# Binding a polymerase beta nucleotidyltransferase domain with an antibody

This site on a bacterial polymerase beta nucleotidyltransferase domain-containing protein mixes hydrophobic side chains, charged groups and exposed backbone. An antibody Fv must cover the nonpolar surface while compensating polar groups for the water they lose.

Target: MKYGLKDKYLKEIIKVLNGYKEIDEAVLFGSRALGNYKNTSDIDIALKGKSVTNFLTASLKSKIEDESIIPYFFDFIAYDKLNHRDLMEHIDKYGIRIYKRDDN

Starting Fv: VH: QVQLVQSGAEVKKPGASVKVSCKASGYTFTDYHMHWVRQAPGQGLEWMGYINPEDGETSYHQNFKDRVTMTRDTSISTAYMELSRLRSDDTAVYYCARNLTPESLVHFLAIWGQGTTVTVSS VL: DIVMSQSPSSLSASVGDRVTITCKSSQSLYLKYVKVNLLAWYQQKPGKSPKLLIYWASQLESGVPDRFSGSGSGTDFTLTISSLQPEDFATYYCQQTYDGATFGQGTKLEIK

Computed backbone of the complex, before any changes:
Amino acid sequence: MKYGLKDKYLKEIIKVLNGYKEIDEAVLFGSRALGNYKNTSDIDIALKGKSVTNFLTASLKSKIEDESIIPYFFDFIAYDKLNHRDLMEHIDKYGIRIYKRDDN
Amino acid sequence: QVQLVQSGAEVKKPGASVKVSCKASGYTFTDYHMHWVRQAPGQGLEWMGYINPEDGETSYHQNFKDRVTMTRDTSISTAYMELSRLRSDDTAVYYCARNLTPESLVHFLAIWGQGTTVTVSS
Amino acid sequence: DIVMSQSPSSLSASVGDRVTITCKSSQSLYLKYVKVNLLAWYQQKPGKSPKLLIYWASQLESGVPDRFSGSGSGTDFTLTISSLQPEDFATYYCQQTYDGATFGQGTKLEIK
Repeated sequence: MKYGLKDKYLKEIIKVLNGYKEIDEAVLFGSRALGNYKNTSDIDIALKGKSVTNFLTASLKSKIEDESIIPYFFDFIAYDKLNHRDLMEHIDKYGIRIYKRDDN
Repeated sequence: QVQLVQSGAEVKKPGASVKVSCKASGYTFTDYHMHWVRQAPGQGLEWMGYINPEDGETSYHQNFKDRVTMTRDTSISTAYMELSRLRSDDTAVYYCARNLTPESLVHFLAIWGQGTTVTVSS
Repeated sequence: DIVMSQSPSSLSASVGDRVTITCKSSQSLYLKYVKVNLLAWYQQKPGKSPKLLIYWASQLESGVPDRFSGSGSGTDFTLTISSLQPEDFATYYCQQTYDGATFGQGTKLEIK
């Protein structure tokens, strides 16, 4: 169990992310990355990729929350579209990369 | 019970190297970053850096990066700190310390070893 | 580099006194998005390893007596001992973890 999440949920998250060619990397942020999460805390994930749009993040949220066994709410954001300096600093300094696309 | 047990005191001449060990027990060694902190006689605490025991990746404070090497052996749950080209002002107690939270980059140091005295004298 | 300045460098107090120790950082330790301060306090008795007292500026570590408390945000932080006990004779360090780790120079607390 990492970040307050069972290994099967982390594996399922990665499997879903790998289905989107637009996603180059995924970075866990927020309370789960810092270690001060509560049982009810959302799963905050920053998606890196030039083709990642806000529509993709909304679609991914809907897919993973409606179609998976994962009993948590997600907050996906498009990292390359951010203009929130405090959030970018948090992601850059304390974010934990949980996924990186292999080009093979 | 979580415990960090360090190797014994060392006496070295200037120019030598020292390697201090820190054996972990009572928890999953690879889940937590291991830090090294030193304290010169009558002085405060000085953070040297950390190692991630899972993959062996390190982050060193710039004051030490040219002379320090941190390693680990996961088969015996032991971390190592080696400081080379010793000077007399490297005389200090060297502590290993474990991170509070698994895999966190937030460096709150919850568990400390007993310390290893390293004396550097000509 | 983030500089951590403690005040006072030393003090003497009597058993039962309320004691405050301050810590000032050269830059803010507050993470606005998650609303936390990256500041810890440690106690070190002579010849012993440091002991974590407080993390996230105000959260007591397990087993720490509730006479210890931490407060402050941003650049200014305070450790308070509400009723000093003989076993509280020690040196106290603040520590930032906004960028690496840096300790304050320490505050030596002596009991009259």

HC and LC mark the antibody's heavy and light chains, each numbered sequentially. Every structure here, like every gain, loss or neutral effect, is a computational estimate rather than a measurement. Each step mutates the incumbent, the best design so far, and is compared with it. Only improvements carry forward.

## CDR-H3 and the light-chain loops

Problem 1: What do HC S104->L and LC K32->N do together?

Solution: The pair is disfavored by the calculation. In the incumbent, HC S104 hydrogen-bonds to the backbone of target L34, and LC K32 rests against target D86. Leucine cannot make that side-chain bond, a possible cause, but the variant has no reliable pose.

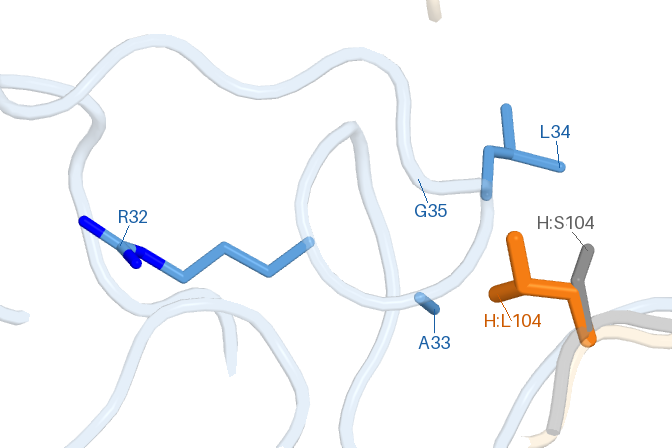
HC S104->L near target A33, L34 and G35, with the old side chain gray, the new one orange and target residues blue. Throughout, dashed lines are the polar contacts of just the one model drawn; the text counts only contacts that most of the models share.

Problem 2: How does the combination of HC T101->S, HC E103->W, LC K32->N and LC W56->V fare?

Solution: It is predicted to bind worse. The original HC residues touch target G35, K2 and Y3, and the LC residues touch target D86, L34 and N36. The variant cannot be placed confidently, and no single mutation can be blamed.

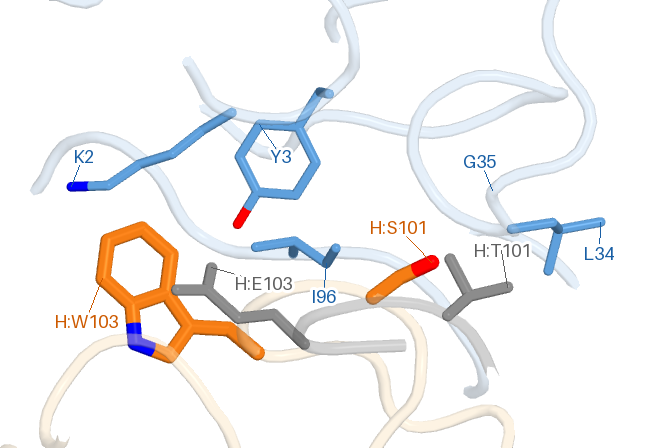
HC E103->W and T101->S near target K2, Y3 and G35.

Problem 3: What follows from HC E103->N alone?

Solution: It is expected to enhance affinity and enters the incumbent. Glutamate forms a salt bridge with target K2 and a hydrogen bond to target Y3, whereas asparagine simply lies against Y3. LC V34 also loses target G30. These losses do not explain the gain; perhaps a neutral amide costs less to desolvate.

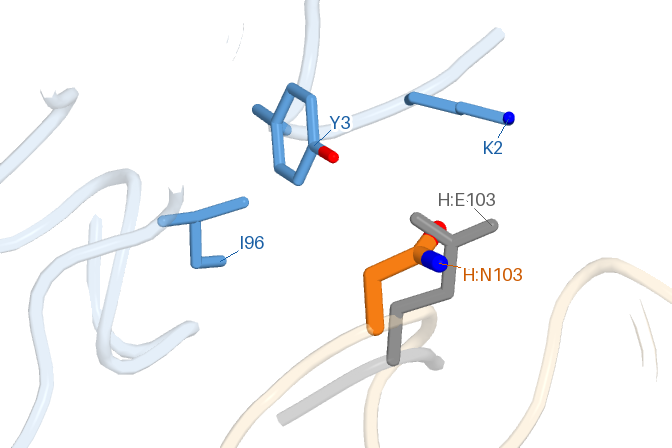
HC E103->N beside target K2 and Y3.

Problem 4: What is the effect of LC Y98->T in CDR-L3?

Solution: Predicted affinity barely changes. Tyrosine hydrogen-bonds to target E89, leans on target K93, and makes backbone hydrogen bonds with target K93 and Y94. Threonine keeps only the K93 backbone bond, and some nearby contacts disappear too, so the tolerance is not evident from the contacts.

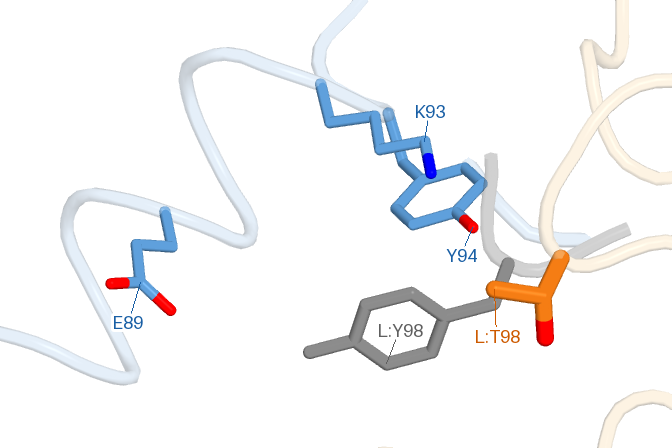
LC Y98->T beside target E89, K93 and Y94.

Problem 5: What happens with HC N103->R and HC S104->R?

Solution: The pair is strongly disfavored by the calculation. The old residues contact target Y3 and the target L34 backbone, and no dependable pose emerges for the new ones. Two long cations may crowd this spot or repel target K2.

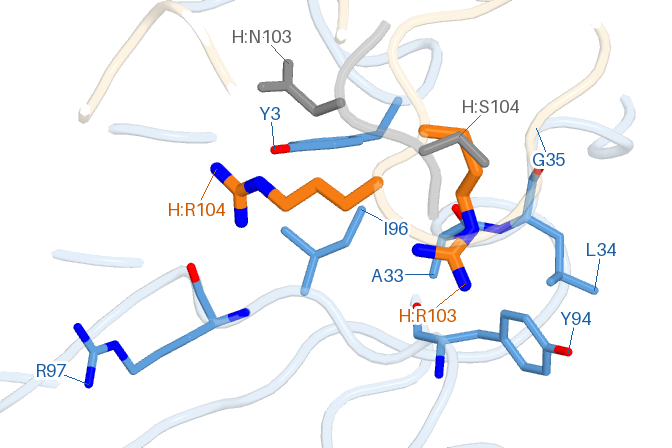
HC N103->R and S104->R, laid onto the earlier design's pose, near target Y3, A33 and L34.

## CDR-L3 and the target helix

Problem 6: How does LC Y98->R compare with the incumbent?

Solution: It is predicted to be harmless, without gain. Arginine replaces the hydrogen bond to target E89 with a salt bridge and keeps the backbone bond to target Y94. It also approaches target K93, so attraction and repulsion may cancel.

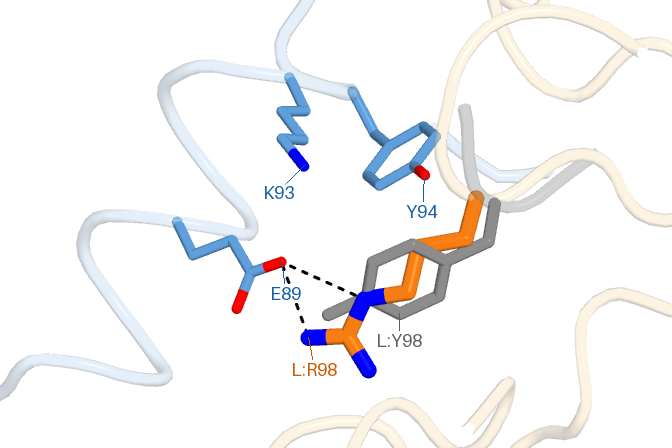
LC Y98->R near target E89 and K93.

Problem 7: What does LC D99->E do?

Solution: Modelled binding stays about the same. Aspartate only grazes target K93, and glutamate finds no lasting partner, suggesting a peripheral position.

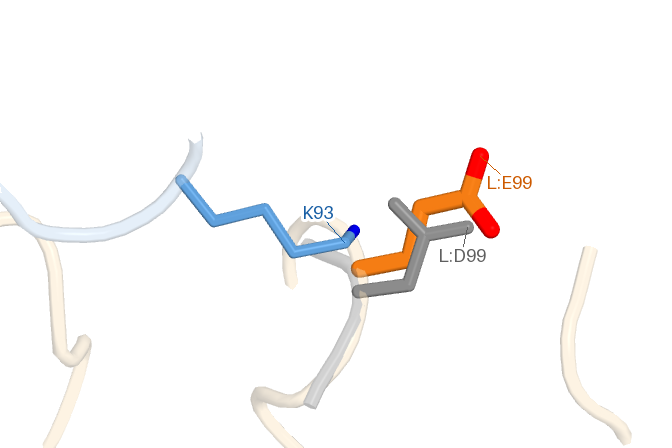
LC D99->E near target K93.

Problem 8: What comes of LC T97->R?

Solution: It is expected to reduce affinity. The backbone hydrogen bond to target Y94 fades to a glancing contact, and LC Y98 loses its bond to target E89 and its packing against K93. Despite new contacts for HC L105 and LC L31, the long side chain may unsettle CDR-L3.

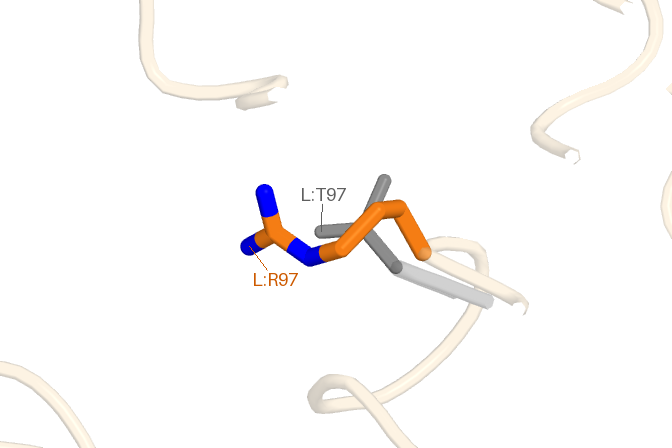
LC T97->R, with no target residue close enough to draw.

## Around target L34, H90 and Y94

Problem 9: How do HC S104->T and LC V34->D fare together?

Solution: They are predicted to be helpful, and both carry forward. Threonine keeps serine's hydrogen bond to the target L34 backbone and adds one to that of A33. In CDR-L1, aspartate still touches target L34 and hydrogen-bonds to target H90, which valine only rests against. LC L31 also gains contact with target L34. Either mutation could supply the benefit.

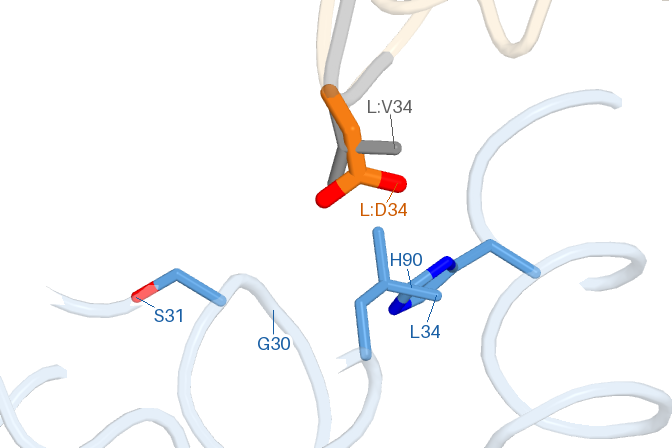
LC V34->D beside target L34 and H90.

Problem 10: What results from LC W56->M with LC Y98->Q?

Solution: The variant is predicted to bind worse. In CDR-L2, methionine retains tryptophan's contacts with target L34 and N36, while glutamine keeps only tyrosine's backbone bonds. HC N103 loses target Y3, HC T104 loses its bond to target L34, and the salt bridge to target K2 passes from HC E54 to HC D31. Since LC 98 tolerates other replacements, losing the broad tryptophan ring may matter more.

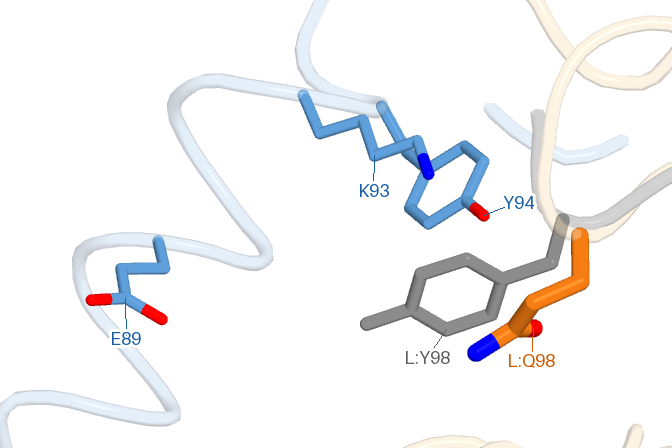
LC Y98->Q near target E89, K93 and Y94.

Problem 11: What about HC T104->L with LC Y33->V?

Solution: This step is predicted to be very harmful, and its pose is unresolved. Leucine lacks the hydroxyl that bonds to the target A33 and L34 backbone. Valine lacks the ring that covers target F29 and L87. Both losses may contribute.

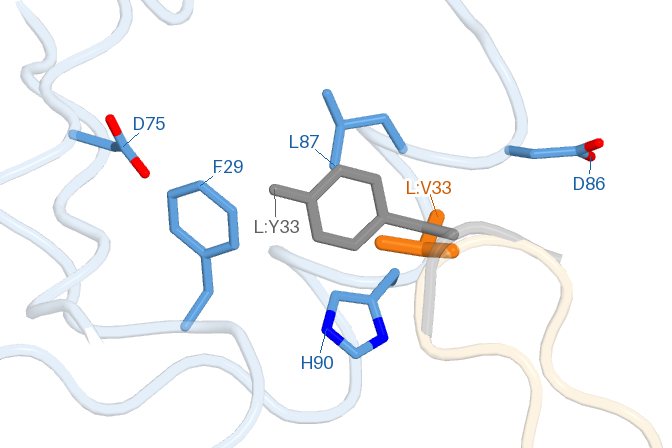
LC Y33->V near target F29, L87 and H90.

## CDR-H3 and its neighbors

Problem 12: What is the outcome of HC L105->D with LC T97->M?

Solution: The calculation is essentially indifferent. Leucine's packing against target Y94 gives way to aspartate's faint contact with K93 and Y94. LC 97 only brushes target Y94 before and after. The leucine therefore seems dispensable.

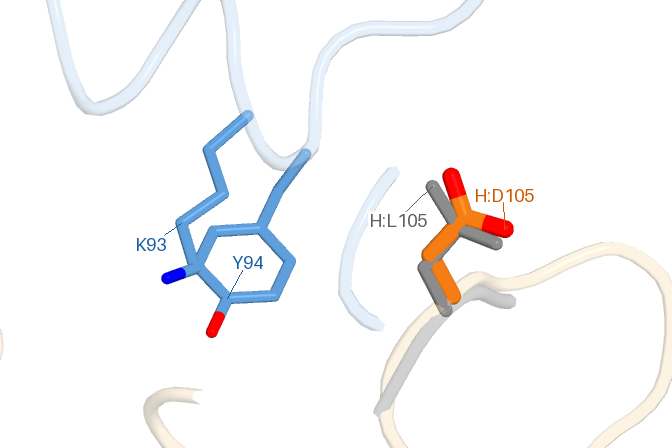
HC L105->D near target K93 and Y94.

Problem 13: How do HC N103->F, HC T104->S, HC L109->F and LC T97->S combine?

Solution: They are predicted to be harmless overall, and the incumbent stays. HC F103 touches target K2 as well as Y3, and LC S97 makes a backbone bond to target Y94. HC S104 keeps the target L34 bond but drops A33, and LC Y98 stops packing against target K93. HC 109 makes no stable contact either way. Gains and losses may balance.

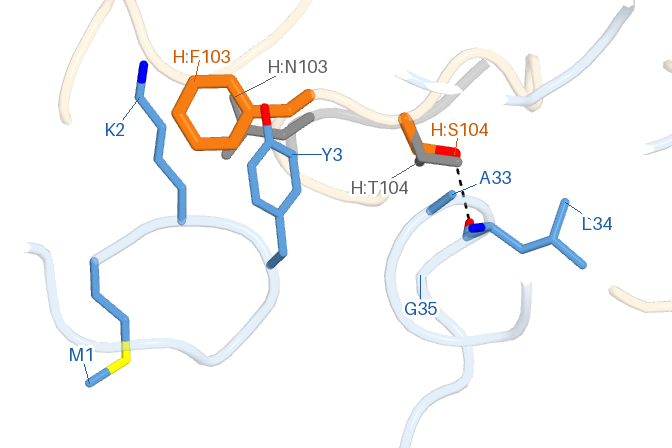
HC N103->F and T104->S near target K2, Y3, A33 and L34.

Problem 14: What do HC N103->H and HC V106->W do?

Solution: They are expected to reduce affinity sharply. Asparagine touches target Y3 and valine nestles against target L34 and Y94, but the variant has no trustworthy pose. Because HC 103 accepts a ring in step 13, crowding by tryptophan is the likelier cause.

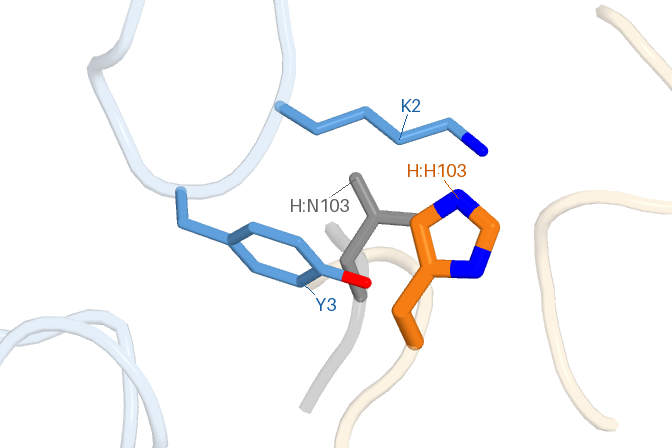
HC N103->H beside target K2 and Y3.

Problem 15: How does HC L105->P with LC D34->T turn out?

Solution: The calculation disfavors it. Proline keeps contact with target Y94 and adds I96. Threonine touches target G30 and L34 but lacks aspartate's hydrogen bond to H90. That loss, or proline's constraint on the loop, could be responsible.

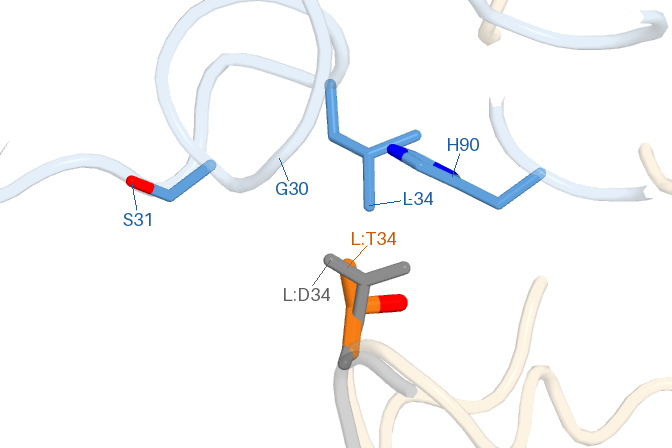
LC D34->T near target G30, L34 and H90.

Problem 16: What is the joint effect of HC H33->Y, T101->I, L105->R and A110->G?

Solution: The set is favored by the calculation and becomes the incumbent. Arginine trades leucine's packing against target Y94 for a hydrogen bond to the target G95 backbone. Isoleucine preserves threonine's contact with target G35, and LC Y33 gains target D86. HC 33, in CDR-H1, and HC 110 make no lasting target contact but might shape the loops. The credit cannot be divided.

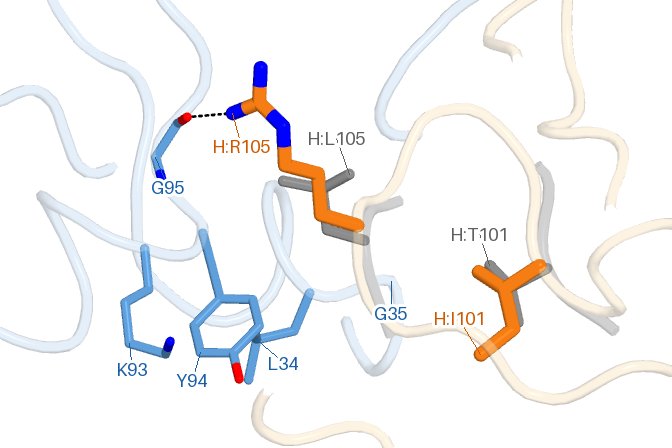
HC L105->R and T101->I near target G35, Y94 and G95.

Problem 17: What follows from HC R105->W with LC Y33->N?

Solution: This variant is predicted to bind far worse, with no reliable pose. It replaces both the arginine bonded to target G95 and the ring lying on target F29, D86 and L87. Together with step 11, this suggests that the ring matters, though neither step isolates it.

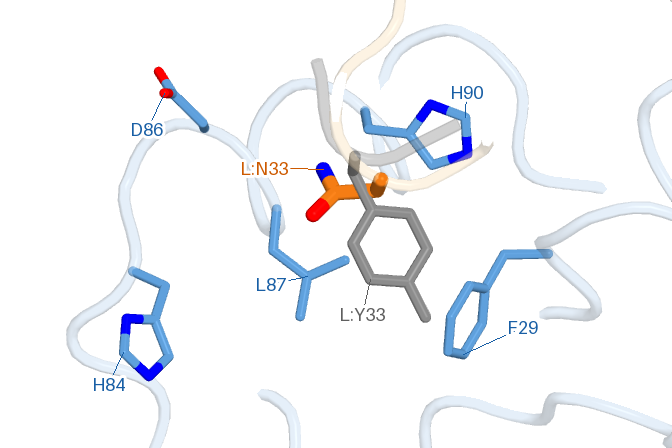
LC Y33->N near target F29, D86 and L87.

## The whole interface

The best design comes from step 16 and is predicted to bind far better than the start. It carries HC H33->Y, T101->I, E103->N, S104->T, L105->R and A110->G, plus LC V34->D.

Final Fv: VH: QVQLVQSGAEVKKPGASVKVSCKASGYTFTDYYMHWVRQAPGQGLEWMGYINPEDGETSYHQNFKDRVTMTRDTSISTAYMELSRLRSDDTAVYYCARNLIPNTRVHFLGIWGQGTTVTVSS VL: DIVMSQSPSSLSASVGDRVTITCKSSQSLYLKYDKVNLLAWYQQKPGKSPKLLIYWASQLESGVPDRFSGSGSGTDFTLTISSLQPEDFATYYCQQTYDGATFGQGTKLEIK

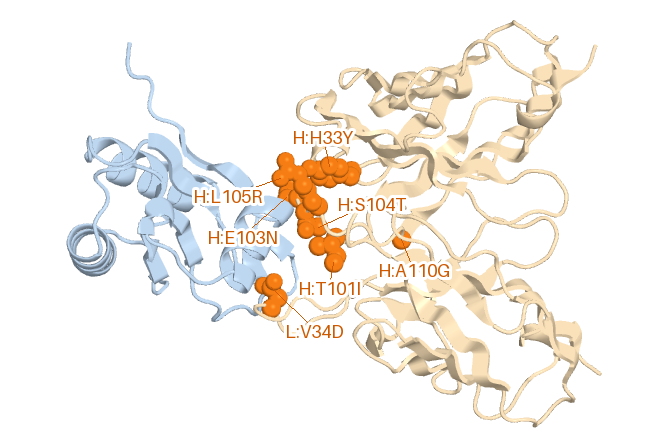
The final complex, with the target pale blue, the binder pale orange and side chains that differ from the start as orange spheres.

The predictions favor nonpolar cover for target L34 and Y94, supplied by a compact HC V106 with LC L31, L38 and W56, and an aromatic LC Y33 over target F29 and L87. Around this core they favor a small hydroxyl side chain at HC 104 for the target backbone, a hydrogen-bonding aspartate at LC 34 for target H90, and neutral asparagine over glutamate at HC 103. HC E54 pairs with target K2 and HC R105 reaches target G95, although HC 105, like LC 98 and 99, tolerates some variation.

The predictions disfavor arginine at LC 97. They also argue against bulk at HC 104 or 106 and against removing the rings at LC 33 or 56, though that evidence comes only from combined mutations.